The starting design was a 92-residue minibinder modelled against the ribonuclease P protein component of Fastidiosipila sanguinis.

Target: MNLEKLKKNYEFSKVFKSGKRQFGRELSIYFVKNKLAYNRLGFTTVKKYGNAVQRNRERRLLREAYRNLEPQLKHGYDIVIMGRNSEKISDYHSVRADMLKLFTRAKLLEETTEICSE

Starting design: DEEEERREELINELMSLVQKRLMMKQDEGGGVSPSTAEEFVSALTSLLERKGVDESAKSRIVSRIKSLLSRGLSASRIFNRAYDAFEEILSQ

From binder helix 1, E8 formed a salt bridge with target K101, N12 hydrogen-bonded to the backbone of target F23, M15 lay against its ring, and Q19 hydrogen-bonded to target R21 and Y30. From helix 4, R77, F79 and N80 together covered target F23, V46 and Y49, Y83 rested on target G24, R25 and R84, and E87 paired with target R25.

All structures and effects on binding reported here came from computation, not experiment. Each mutant was compared with the parent sequence, meaning the best design up to that point.

## Mutant 1

With N80D and Y83I, the design ranked far lower than the parent sequence. The original residues had packed against target V46 and the G24, R25 and R84 patch, respectively. The mutant had no reliable pose, so its contacts could not explain the drop.

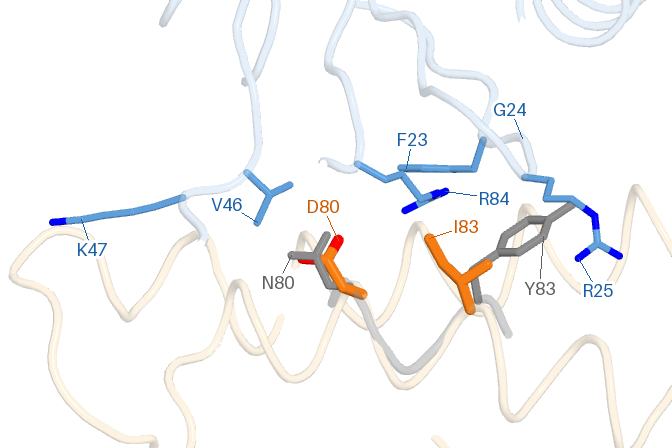
N80D and Y83I overlaid on the earlier pose near target G24, R25, V46 and R84, with old side chains gray, new ones orange and target residues blue. Only one of the repeated predictions is pictured each time, with dashes for its possible hydrogen bonds; the text counts only contacts that most of the models share.

## Mutant 2

S16D with R77Q outperformed the parent sequence in silico and replaced it. Binder S16 had only grazed target R21, whereas D16 formed a salt bridge with it. That charge pairing plausibly outweighed the loss of binder R77's packing on target Y49 and binder Q19's hydrogen bond to target R21.

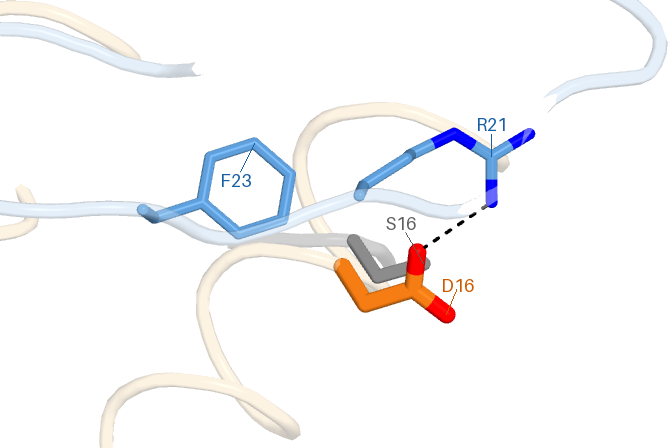
S16D beside target R21 and F23.

## Mutant 3

The pair Y83H and E87K ranked lower. The histidine kept contact with target G24 and hydrogen-bonded to the F23 backbone, but lost R25 and R84. The lysine gave up the salt bridge to target R25 and sat near target K101, a potentially repulsive arrangement.

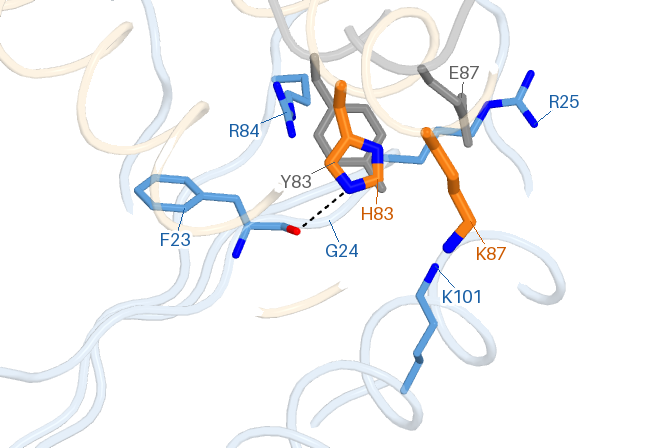
Y83H and E87K with target F23, G24, R25, R84 and K101.

## Mutant 4

N12V and Y83M underperformed severely in silico, leaving no trustworthy pose. Valine lacks the amide with which binder N12 could hydrogen-bond to the target F23 backbone, and methionine lacks tyrosine's flat ring. Either change might have been responsible.

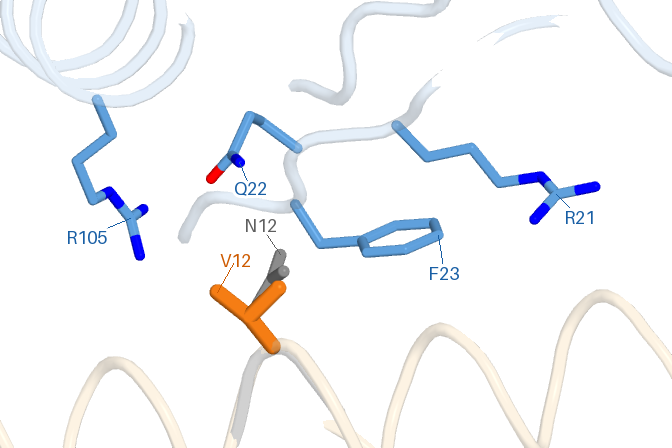
N12V overlaid on the earlier pose near target Q22 and F23.

## Mutant 5

Combining E28R with Y83L produced a much lower ranking, and the binder could not be placed with confidence. Binder loop residue E28 had lain against target K47, where arginine might be repelled, while leucine removed the ring covering target G24, R25 and R84.

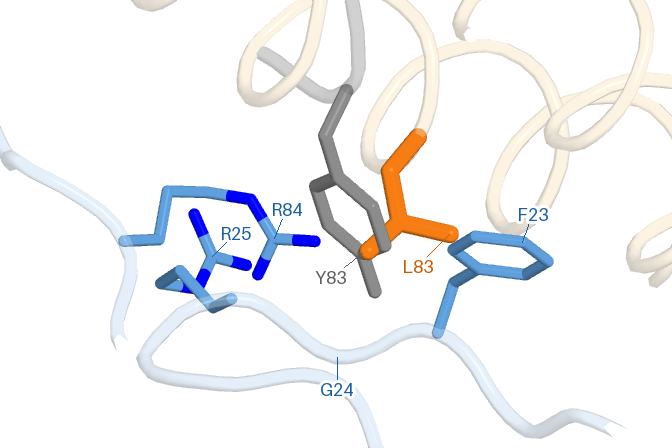
Y83L with target G24, R25 and R84.

## Mutant 6

G29D and S76A ranked higher and were carried forward. Binder loop position 29 made no lasting target contact before or after. On helix 4, S76 had only brushed target V46, whereas A76 packed against target K47, perhaps suiting the lysine's nonpolar stem. Neither swap was tested alone.

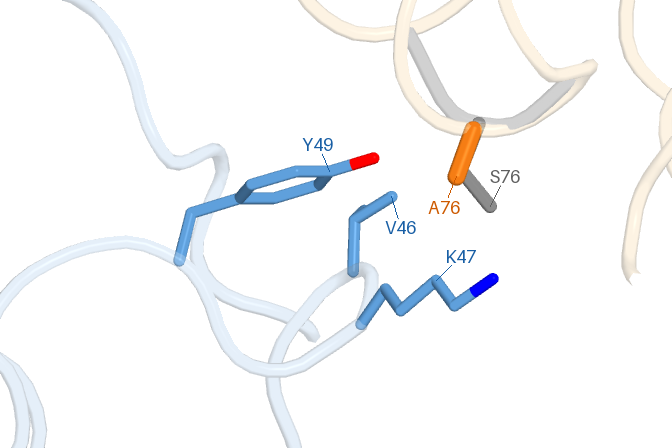
S76A near target V46, K47 and Y49.

## Mutant 7

The mutant carrying G30D and N80D ranked far lower. Binder position 30 remained without steady contacts. D80 traded packing on target V46 and a backbone hydrogen bond to target R84 for a salt bridge with that arginine. However, the pose shifted, and binder F79 lost target V46 and M82 while binder D16 lost target F23. The new charge pair apparently could not compensate.

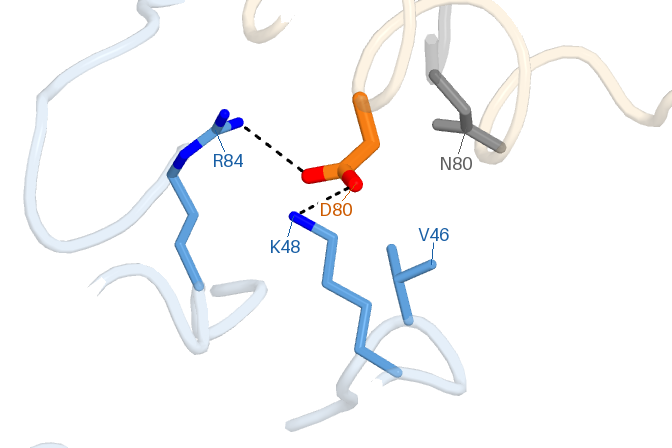
N80D near target V46, K48 and R84, with the old binder overlaid on the new pose.

## Mutant 8

Q19F with K20D outperformed in silico, becoming the new parent sequence. Binder Q19 had touched target F23 and hydrogen-bonded to Y30; phenylalanine gave up that bond but packed against target F16, R21, F23 and Y30, a largely aromatic patch. Beside it, D20 replaced a like-charge encounter with target R21 by a salt bridge. Binder M24 also reached target F16. Better packing and charge matching probably both helped.

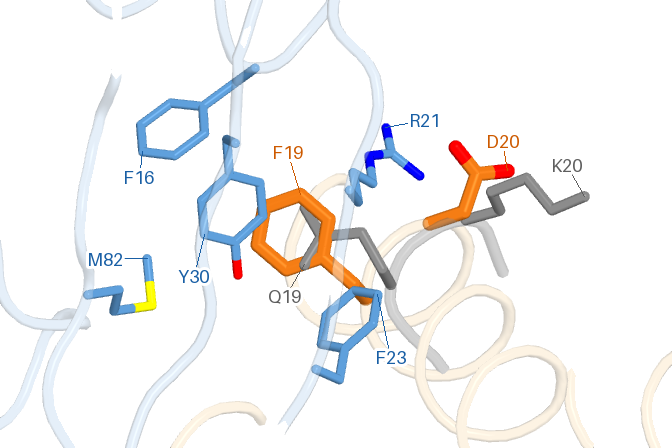
Q19F and K20D among target F16, R21, F23 and Y30.

## Mutant 9

A much lower ranking followed F19L and N80V. Leucine kept only target R21, losing all three aromatic partners, and binder M24 lost target F16. V80 retained the backbone hydrogen bond to target R84 and added packing, so position 19 seemed the likelier cause.

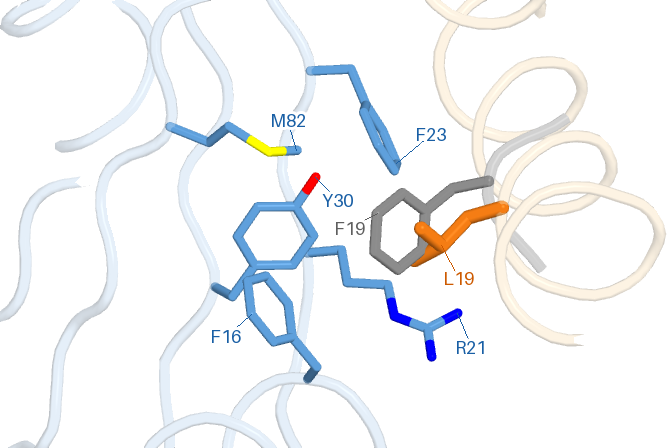
F19L with target F16, R21, F23 and Y30.

## Mutant 10

E8Q with F19K underperformed heavily in silico. Binder Q8 hydrogen-bonded to target R105 where glutamate had formed salt bridges to both K101 and R105. Binder K19 kept only target Y30, and the salt bridge from binder D20 to target R21 disappeared. A positive side chain was probably ill suited to this arginine-flanked aromatic patch.

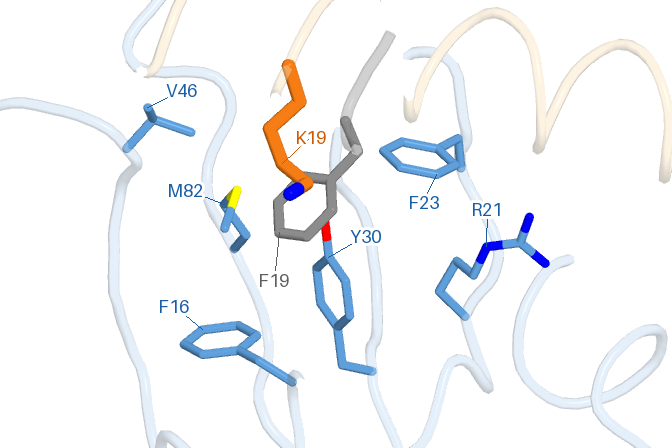
F19K with target F16, R21, F23 and Y30.

## Mutant 11

N12R and Q77S together ranked far lower. Binder R12 abandoned target Q22 and the F23 backbone and lay against target R105, bringing two positive charges together. Binder Q77 had scarcely touched target Y49, so the arginine was the more plausible culprit.

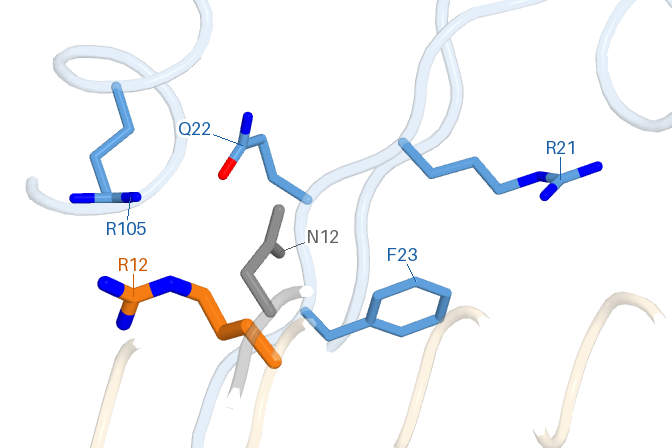
N12R near target Q22, F23 and R105.

## Mutant 12

E8R with D29V left the ranking essentially unchanged, and the parent sequence was retained. Binder R8 lost the salt bridges to target K101 and R105, while position 29 still had no steady contact. Those bridges may have mattered little, although a new hydrogen bond from binder N12 to the target R21 backbone could have offset their loss.

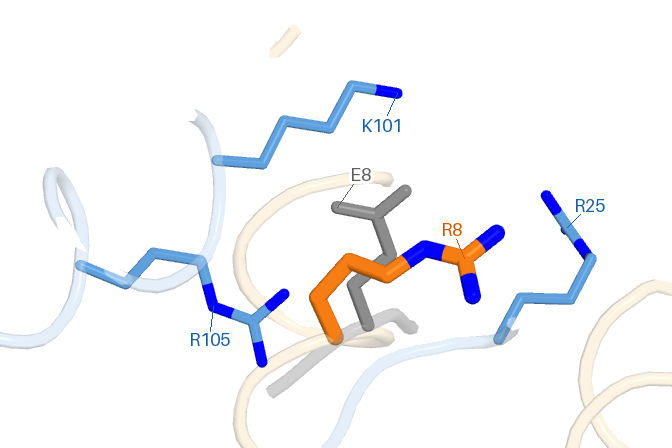
E8R near target K101 and R105.

## Mutant 13

Pairing F19L with D20N sent the design far lower in the ranking. Leucine again lost target F16, F23 and Y30, and asparagine reduced the salt bridge with target R21 to a hydrogen bond. Salt bridges gained on binder helix 4 did not appear to make up for this.

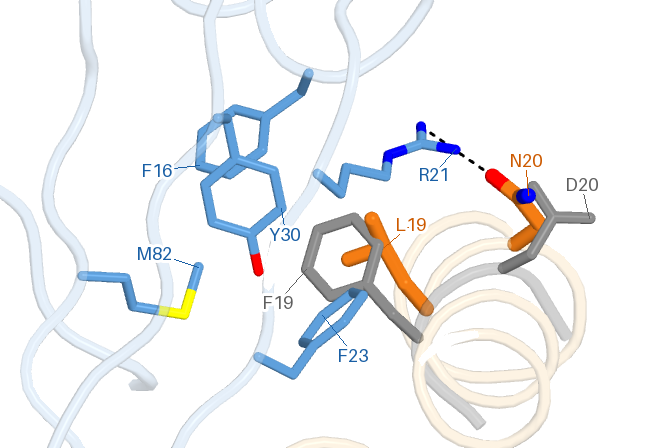
F19L and D20N with target F16, R21, F23 and Y30.

## Mutant 14

D16S and Y83V underperformed in silico. Binder S16 still touched target F23 but offered R21 only a hydrogen bond in place of a salt bridge. The short valine barely reached the target where tyrosine had covered G24 and R25. Both losses could have contributed.

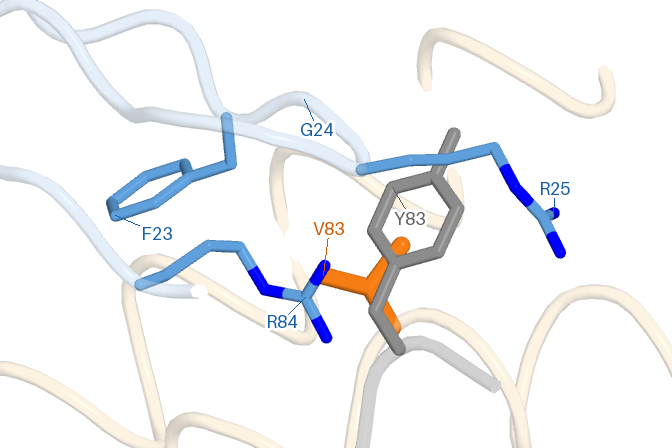
Y83V with target G24, R25 and R84.

## Mutant 15

With Q77Y and F79L, the design ranked lower. Binder position 77 merely exchanged one glancing contact, target Y49, for another, V46. Leucine only skimmed target F23, on which binder F79 had packed, and binder D16 lost that ring too. Looser packing around target F23 was a likely explanation.

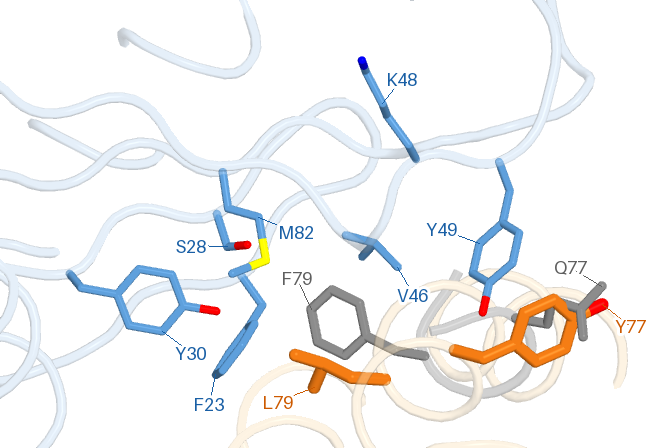
F79L and Q77Y near target F23, Y30, V46, Y49 and M82.

## Mutant 16

N80E with E87W performed about as well in silico as the parent sequence, which was kept. Binder E80 preserved the backbone hydrogen bond to target R84, added packing on V46, R84 and N85, and hydrogen-bonded to the N85 backbone. Tryptophan replaced the salt bridge to target R25 with packing. Gains and losses may have cancelled.

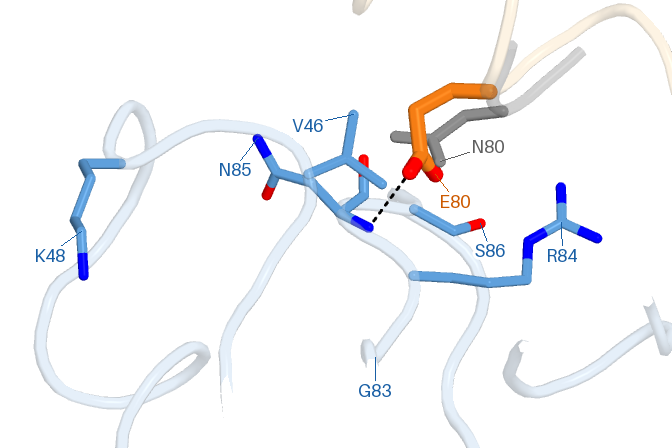
N80E near target V46, R84 and N85.

## What the predictions favored

The best design was mutant 8, which ranked far higher than the start and had a confidently predicted interface. It carried S16D, Q19F, K20D, G29D, S76A and R77Q.

Final design: DEEEERREELINELMDLVFDRLMMKQDEDGGVSPSTAEEFVSALTSLLERKGVDESAKSRIVSRIKSLLSRGLSAAQIFNRAYDAFEEILSQ

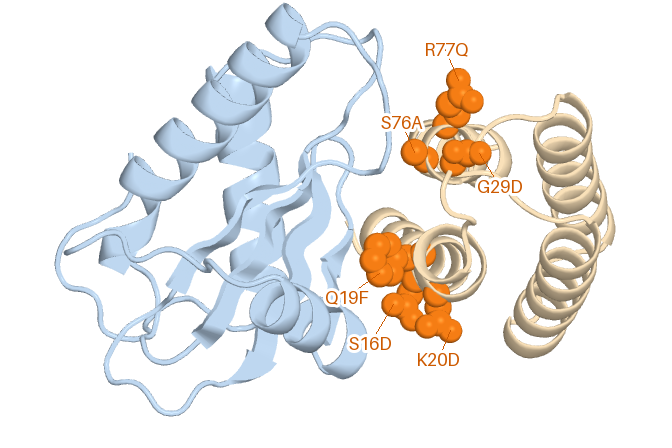
The final complex, with the target pale blue, the binder pale orange and side chains differing from the start as orange spheres.

Because swaps came in pairs, preferences at single positions remained inferences. On binder helix 1, the predictions favored phenylalanine at 19, against target F16, F23 and Y30, with aspartates at 16 and 20 pairing with target R21. They also favored keeping binder N12 at the target F23 backbone. On helix 4, they favored binder F79 against target F23 and binder Y83 over target G24 and R25; every mutant that replaced this tyrosine ranked lower.

Binder positions 8 and 29 appeared tolerant, as did 87 to tryptophan. Position 80 accepted glutamate, although both mutants with aspartate there ranked far lower, so acidity alone was no guarantee on this basic surface. The predictions argued against nonaromatic replacements at binder positions 19, 79 and 83, and against positive charges at 12, 19, 20 and 87, close to the target's arginines and lysines.